# Designing a minibinder for a TACK group DNA-binding protein

A histidine sits between a lysine and a leucine in a loop of the target, a DNA-binding protein from the TACK group. That loop and the nearby helices form the site for a helical minibinder of 93 residues. All structures and mutation effects here come from computation, not from experiment.

Target sequence, possibly one domain of the protein: MELPREWLERARVFLKDASRHLREGVYWLSCFDSHQAVEFYLKAFSIALTGMYPFSHDLVELLGFLEDAGVKVPKKLYVYADALTPHYTLSRYPGRKHLKYSKELAKRCLKYAKKIIEWVEKEASKKS

Starting binder, the first running best: NRHRREAEDFATSAYLLFLDLQEEAAENANRSDWRFLRRLGREFFRGLDRILAENPADAERAKEEIVALLERHLEEFRRILKRSEARIARRLQ

Folding the sequences together gives this model.
């Protein structure tokens, strides 16, 4: 199936920016971008399947919506999505948590984002 | 200060180790296991943050509490891994 191009274009910008901010040492923003790249990819997939998407930033809820629509979602993606979800809010507001954003944490955010996105791209190609 | 930075670096290392273990447990988890793993993840994350907030000037105490938190969560992963091993063994019969 074809994913909505405008949603995909924004998601790909977020993914590129996640990598760039990691290289530039802006680790909180790299984690935020990683989250946003996944959010837009999952919403694009939701639209392609059903014509709609949940108004949510909780990536676990977005995966659950796809599963309710009949997609077999690997269990491990829920783990990645849950690990990414807090960074929508916590990354943007200094002082909201004591655990700091580090290079290693940002690399893990990006790794998890890529694993979910690769799955979305693979599943979308099967259903076209 | 130095104590705060030291505790924060240690907590980051512990969280990354936790994430590695969570990934391994998830490879063999069933649907109900992933809900449990999600709850563990949030509990561990909140626990790390609480330990850091409560020990701003005592890195050694913070580290001791972080190790204890991690050991407690590893026991939960062991249970999941044991269930996966039994399931895999049955499939190989």
């Amino acid at each position: 199936m074809e994913l909505p191009r405008e949603w995909l274009e924004r998601a790909r910008v977020f993914l590129k920016d996640a990598s760039r901010h990691l290289r530039e040492g802006v680790y909180w923003l790299s984690c935020f971008d990683s989250h946003q790249a996944v959010e837009f990819y999952l919403k694009a997939f939701s639209i392609a399947l059903t014509g709609m998407y949940p108004f949510s930033h909780d990536l676990v809820e977005l995966l659950g919506f796809l599963e309710d629509a009949g997609v077999k979602v690997p269990k491990k993606l829920y783990v990645y999505a849950d690990a990414l979800t807090p960074h929508y809010t916590l990354s943007r507001y200094p002082g909201r948590k004591h655990l700091k954003y580090s290079k290693e944490l940002a690399k893990r955010c990006l790794k998890y984002a890529k694993k979910i996105i690769e799955w979305v791209e693979k599943e979308a190609s099967k259903k076209s | 200060n130095r104590h705060r930075r030291e505790a924060e670096d240690f907590a980051t290392s512990a969280y990354l180790l936790f994430l590695d273990l969570q990934e391994e447990a998830a490879e063999n988890a069933n649907r109900s296991d992933w809900r449990f793993l999600r709850r563990l993840g949030r509990e561990f994350f909140r626990g790390l943050d609480r330990i850091l907030a409560e020990n701003p000037a005592d890195a050694e105490r913070a580290k001791e509490e972080i190790v204890a938190l991690l050991e407690r969560h590893l026991e939960e992963f062991r249970r999941i891994l044991k269930r996966s091993e039994a399931r895999i063994a049955r499939r190989l019969q």

Each variant is made from the running best and compared with it.

## W34R and K63R

What happens when arginine enters both the binder's second and third helices?

Result: Computed binding goes down sharply, and no reliable pose emerges. Binder Trp34 originally rests against target Tyr78, while binder Lys63 has no lasting contact. Losing the aromatic packing is a plausible cause, though the mutations are not separated.

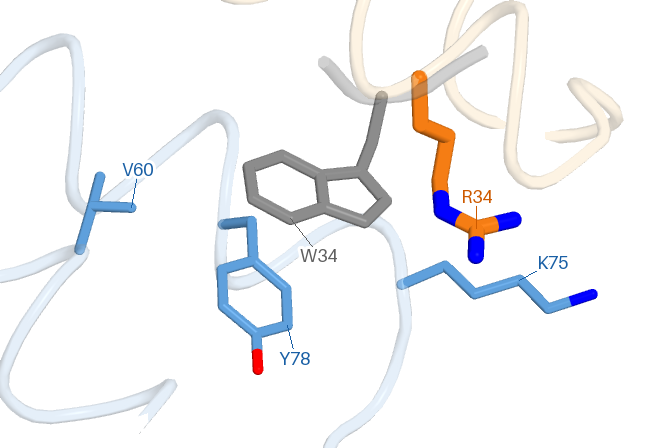
W34R near target Val60, Lys75 and Tyr78, with the old side chain gray, the new one orange and target residues blue. The close-ups each come from a single predicted structure, whose polar contacts are dashed; the discussion ignores those that don't recur across predictions.

## D9Q, D20W, R31K and A53Y

How do these mutations across the first two helices fare?

Result: The variant ranks far lower. Binder Asp9 and Asp20 give up salt bridges to target Lys100 and Arg108, which their replacements only graze. Binder Lys31 lies against target Lys75 instead of pairing with Glu67, and binder Tyr53 loses alanine's contact with target His98. The combined loss of charge pairs may be responsible.

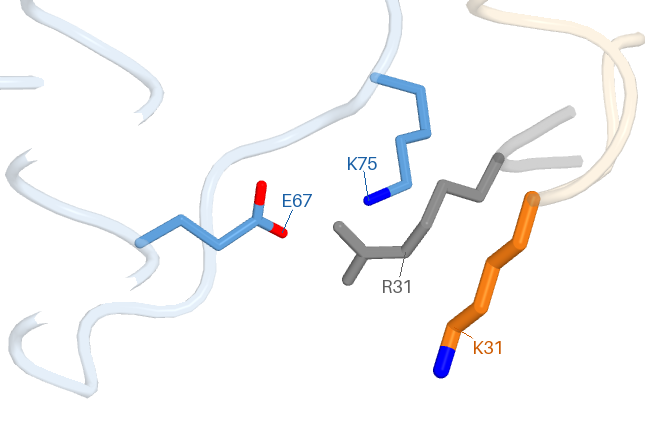
R31K with target Glu67 and Lys75.

## E8V, D20H, W34R and F77Y

What follows from mutating all three helices at once?

Result: The predicted effect is strongly negative, with no dependable pose. The mutations remove binder Glu8 from target Lys100, Asp20 from its salt bridge with target Arg108, and Trp34 from target Tyr78. Binder Phe77 has no stable contact to lose. No single cause can be isolated.

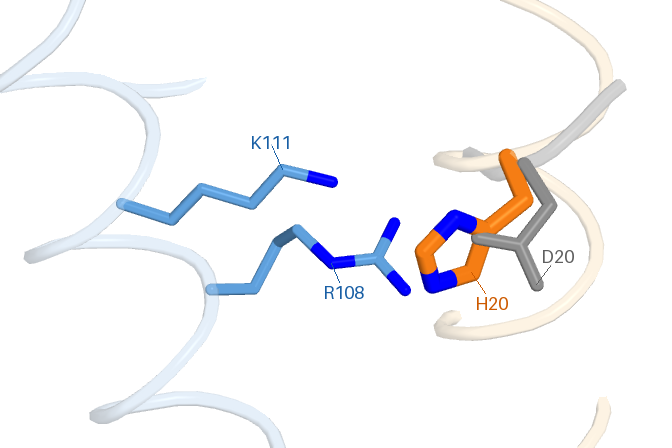
D20H near target Arg108 and Lys111, with the variant laid onto the earlier design's pose.

## T12Q

Does a longer polar side chain suit this first-helix position?

Result: Computed binding goes up, and T12Q enters the running best. Binder Thr12 only brushes the target loop, whereas glutamine hydrogen-bonds to the backbone of target Lys100. That bond may explain the gain, along with new backbone hydrogen bonds between binder residues 41 and 42 and target Asp82.

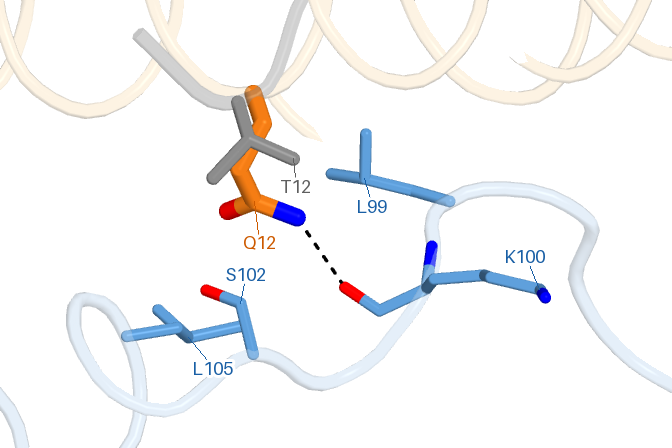
T12Q with target Leu99, Lys100, Ser102 and Leu105.

## F45Y

What does an added hydroxyl do in the second helix?

Result: It is expected to hurt. Binder Phe45 nestles against target His87, Leu90, Lys97 and Leu99. Tyrosine loses the Lys97 contact, and binder Tyr15 slips off target Leu99. A polar tip probably fits poorly among these leucines.

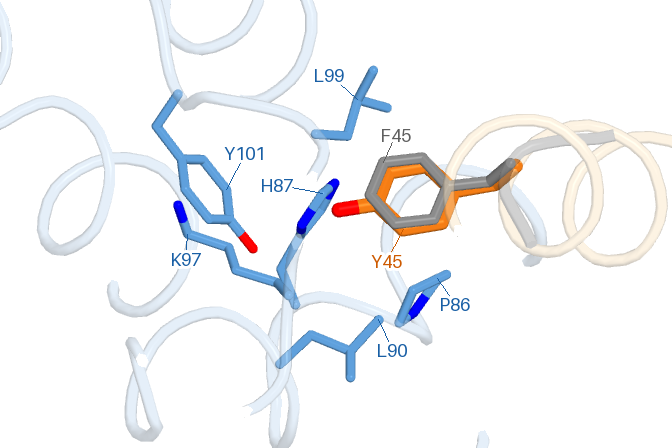
F45Y with target Pro86, His87, Leu90, Lys97, Leu99 and Tyr101.

## E8Y, Y15V, L16K and R31W

How does the binder respond to three first-helix mutations and one in the second?

Result: The variant ranks much lower and has no credible pose. Binder Glu8 and Arg31 barely reach the target beforehand, but Tyr15 covers target Leu99 and Leu105, and Leu16 meets target Glu104. Disturbing that packing seems the likelier cause.

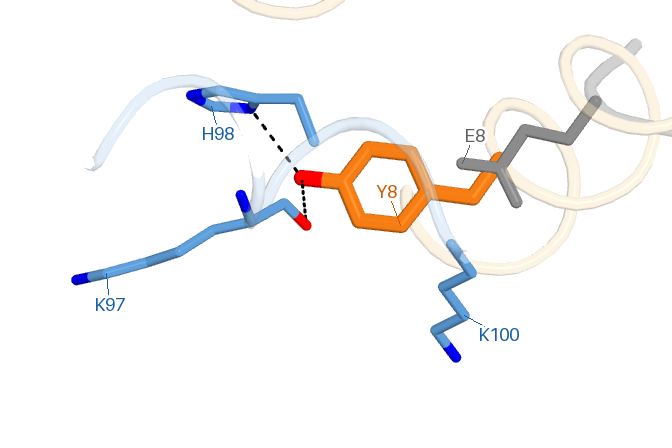
E8Y near target Lys97, His98 and Lys100.

## W34R, R42K, F45Y and S84I

What comes of three second-helix mutations plus one in the third?

Result: Computed binding goes down. Binder Arg42 forms salt bridges with target Asp58 and Asp82, which lysine fails to keep. Binder Arg34 stays on target Tyr78 and pairs with Glu67, but approaches the like charge of Lys75. Binder Tyr45 loses target His87 and Lys97, while position 84 stays clear of the target. New salt bridges elsewhere apparently do not compensate.

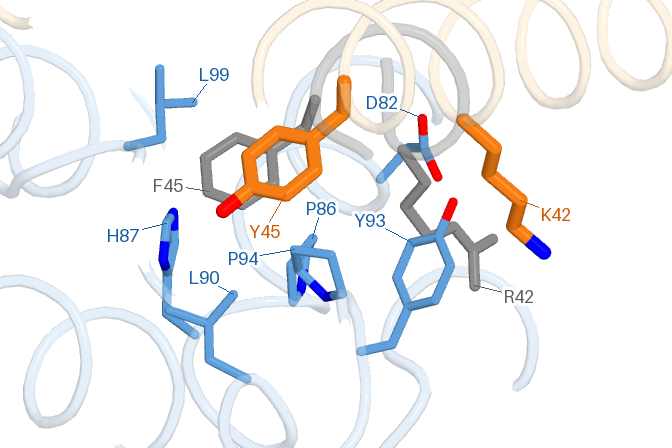
F45Y and R42K with target Asp82, Pro86, His87, Leu90, Tyr93, Pro94 and Leu99.

## R42Y, D49L and L52N

How does reworking the later turns of the second helix turn out?

Result: The predicted effect is large and negative. Binder Tyr42 abandons arginine's salt bridges. Binder Leu49 touches target Leu90 but cannot reproduce aspartate's hydrogen bonds to the backbone of target His98 and Leu99, and binder Asn52 loses leucine's packing on those residues. A looser grip on the loop probably contributes.

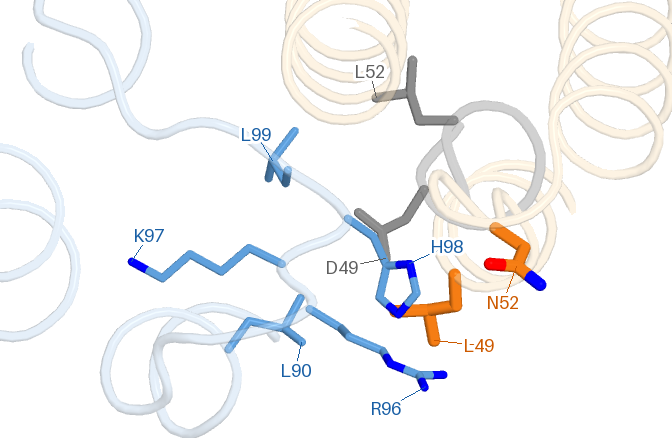
D49L and L52N with target Leu90, Arg96, Lys97, His98 and Leu99.

## E8Q, W34Y and G41Y

What do a first-helix glutamine and two second-helix tyrosines bring?

Result: The variant ranks higher and becomes the running best. Binder Gln8 hydrogen-bonds to the backbone of target Leu99, which glutamate only skims. Binder Tyr34 leans on target Lys75 in place of Tyr78. Binder Tyr41 trades glycine's backbone hydrogen bond for packing on target Asp82 and Ala83, possibly filling empty space. The credit belongs to the group.

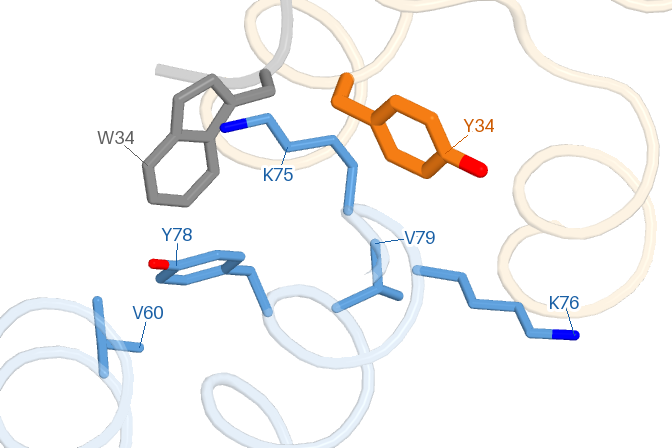
W34Y with target Val60, Lys75, Lys76, Tyr78 and Val79.

## Q8R, R38F, F45Y and L48N

How does this mix of charged, aromatic and polar replacements perform?

Result: Computed binding goes down steeply. Binder Phe38 loses arginine's salt bridge with target Asp82, binder Tyr45 leaves target Leu90 and His98, and binder Asn48 gives up leucine's packing on His98. Binder Arg8 shifts the backbone hydrogen bond from target Leu99 to His98. The second-helix losses look the more likely cause.

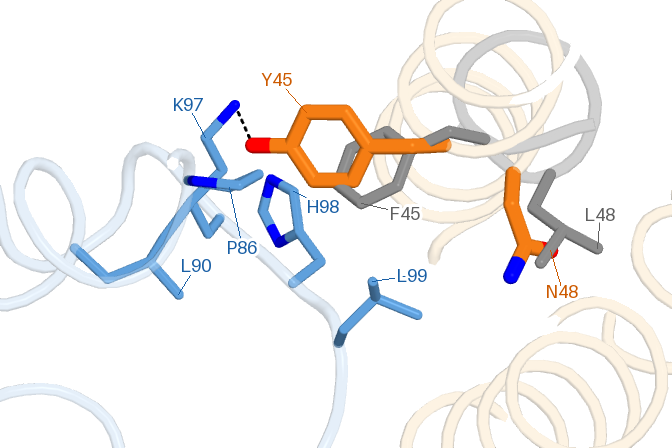
F45Y and L48N with target Pro86, Leu90, Lys97, His98 and Leu99.

## D9A and Q12T

What happens when two first-helix side chains are shortened?

Result: The pair is expected to help, and both pass into the running best. Binder Ala9 loses aspartate's salt bridge with target Lys100, so that bridge appears dispensable. The restored binder Thr12 now hydrogen-bonds to the Lys100 backbone, suggesting that the bond does not require glutamine. Binder Leu16 gains packing on target Arg108, but the contacts do not clearly explain the improvement.

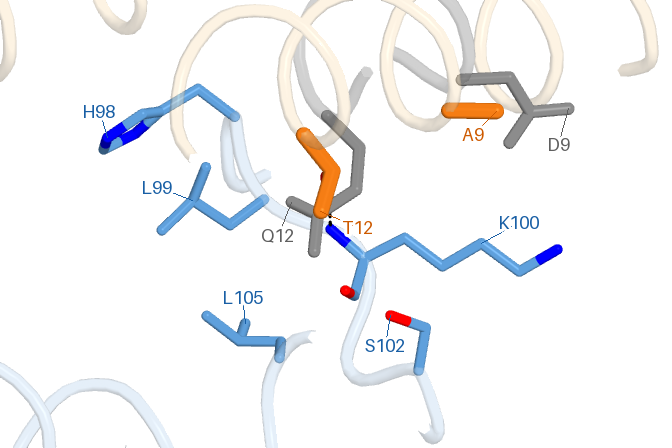
Q12T and D9A with target His98, Leu99, Lys100, Ser102 and Leu105.

## Q8T, Y15A, Y34S and R38Y

What is the effect of three smaller side chains and a new tyrosine?

Result: The variant ranks far lower. Binder Ala15 no longer reaches target Leu99 and Leu105, and binder Ser34 keeps target Lys75 but loses Tyr78. Binder Thr8 drops glutamine's hydrogen bond, now to the target Lys97 backbone. Binder Tyr38 exchanges the salt bridge with target Asp82 for packing on Tyr78. These losses probably add up.

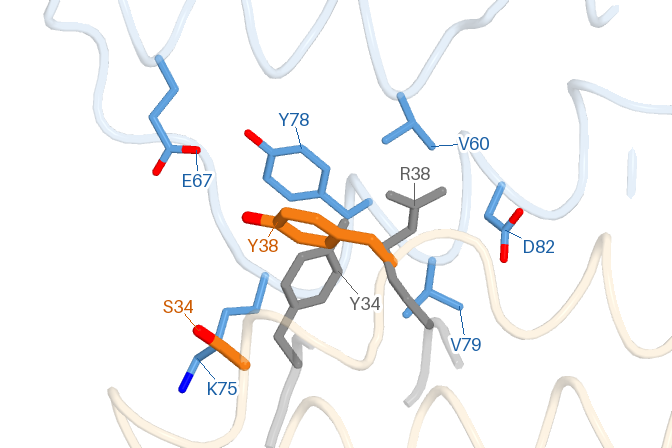
R38Y and Y34S with target Val60, Glu67, Lys75, Tyr78, Val79 and Asp82.

## L16W

How does a larger hydrophobic residue fare midway along the first helix?

Result: It is expected to hurt badly, and no trustworthy pose remains. Binder Leu16 fits against target Glu104, Leu105 and Arg108. Tryptophan may simply be too bulky for that space.

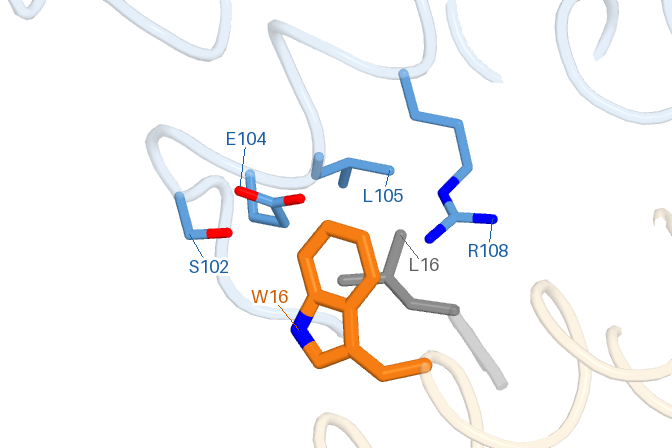
L16W near target Ser102, Glu104, Leu105 and Arg108.

## Y15R

Can arginine stand in for this first-helix tyrosine?

Result: Computed binding goes down sharply, leaving the pose unresolved. Binder Tyr15 lies across target Leu99 and Leu105. Variants carrying valine or alanine here also rank far lower, suggesting that these leucines favor a broad, uncharged partner.

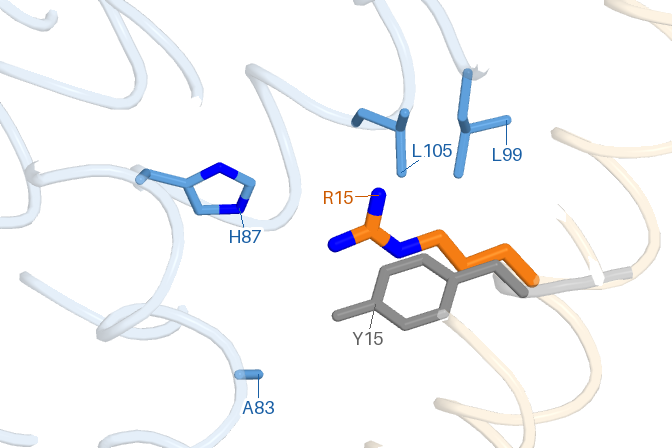
Y15R near target Ala83, His87, Leu99 and Leu105.

## Y34R

What does the same substitution do in the second helix?

Result: The predicted effect is strongly negative. Binder Arg34 keeps tyrosine's packing on target Lys75 and Tyr78, and adds a salt bridge to Glu67 and a hydrogen bond to Tyr78. These contacts do not explain the drop, though placing a positive charge beside Lys75 may be costly.

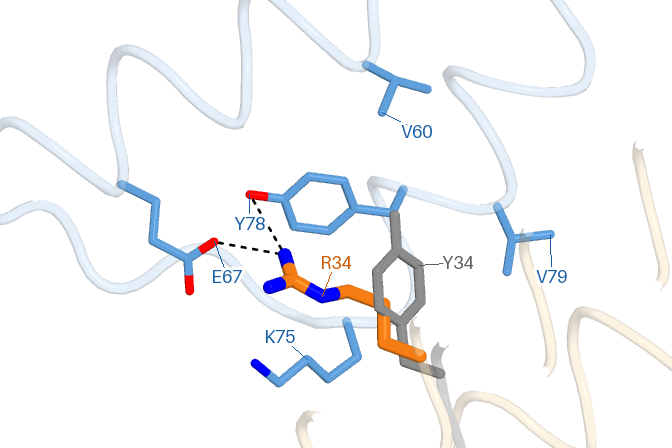
Y34R with target Val60, Glu67, Lys75, Tyr78 and Val79.

## Q8E, T12S and Y34W

How do three fairly conservative mutations add up?

Result: The variant ranks lower. Binder Glu8 touches target His98 but loses the hydrogen bond to the Lys97 backbone. Binder Ser12 keeps its bond to target Lys100, and binder Trp34 still packs against target Lys75 and Tyr78. Binder Phe45 and Leu48 come off target His98, so the trouble may lie at the loop.

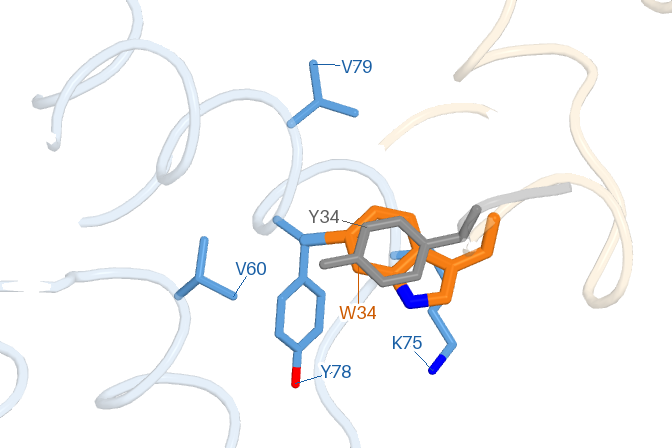
Y34W with target Val60, Lys75, Tyr78 and Val79.

## R5E, R38H, L81K and S84I

What follows from these mutations spread over all three helices?

Result: Computed binding goes up, and all four join the running best. Binder His38 replaces arginine's packing on target Val60 and salt bridge to Asp82 with a hydrogen bond and packing at Asp82. Binder Tyr34 also hydrogen-bonds to that aspartate. Binder positions 5, 81 and 84 have no lasting target contact before or after. The new arrangement may help, but R38H is not tested alone.

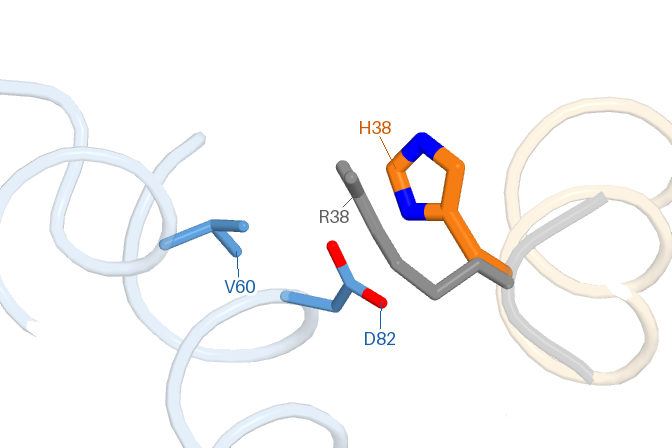
R38H with target Val60 and Asp82.

## What this target wants from a binder

The last variant is the overall best. It ranks far higher than the start, has a confidently predicted interface, and carries R5E, E8Q, D9A, W34Y, R38H, G41Y, L81K and S84I.

Final binder: NRHREEAQAFATSAYLLFLDLQEEAAENANRSDYRFLHRLYREFFRGLDRILAENPADAERAKEEIVALLERHLEEFRRIKKRIEARIARRLQ

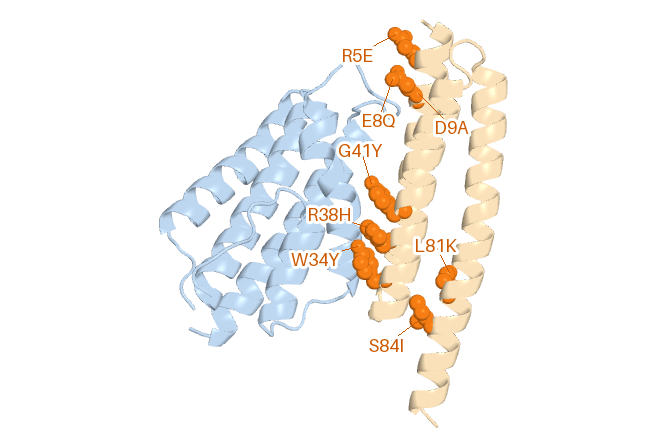
The final complex, with the target pale blue, the binder pale orange and side chains that differ from the start as orange spheres.

On the binder's first helix, the predictions favor Tyr15 over target Leu99 and Leu105, and a leucine-sized residue at 16. They also favor neutral polar residues at 8 and 12 that hydrogen-bond to the target loop's backbone. Binder Asp20, Glu23 and Glu27 complement target Arg108, Lys111 and Lys76, although none is tested alone.

On the second helix, the favored design has tyrosines at 34 and 41 and histidine at 38 around target Asp82. Binder Phe45 packs against target Pro86, His98 and Leu99, with binder Leu48, Asp49 and Leu52 also enclosing His98. The evidence for these, apart from Phe45, comes largely from grouped mutations.

The clearest things to avoid, by prediction, are arginine at binder position 15 or 34, tryptophan at 16 and tyrosine at 45. Extra salt bridges alone do not ensure better computed binding.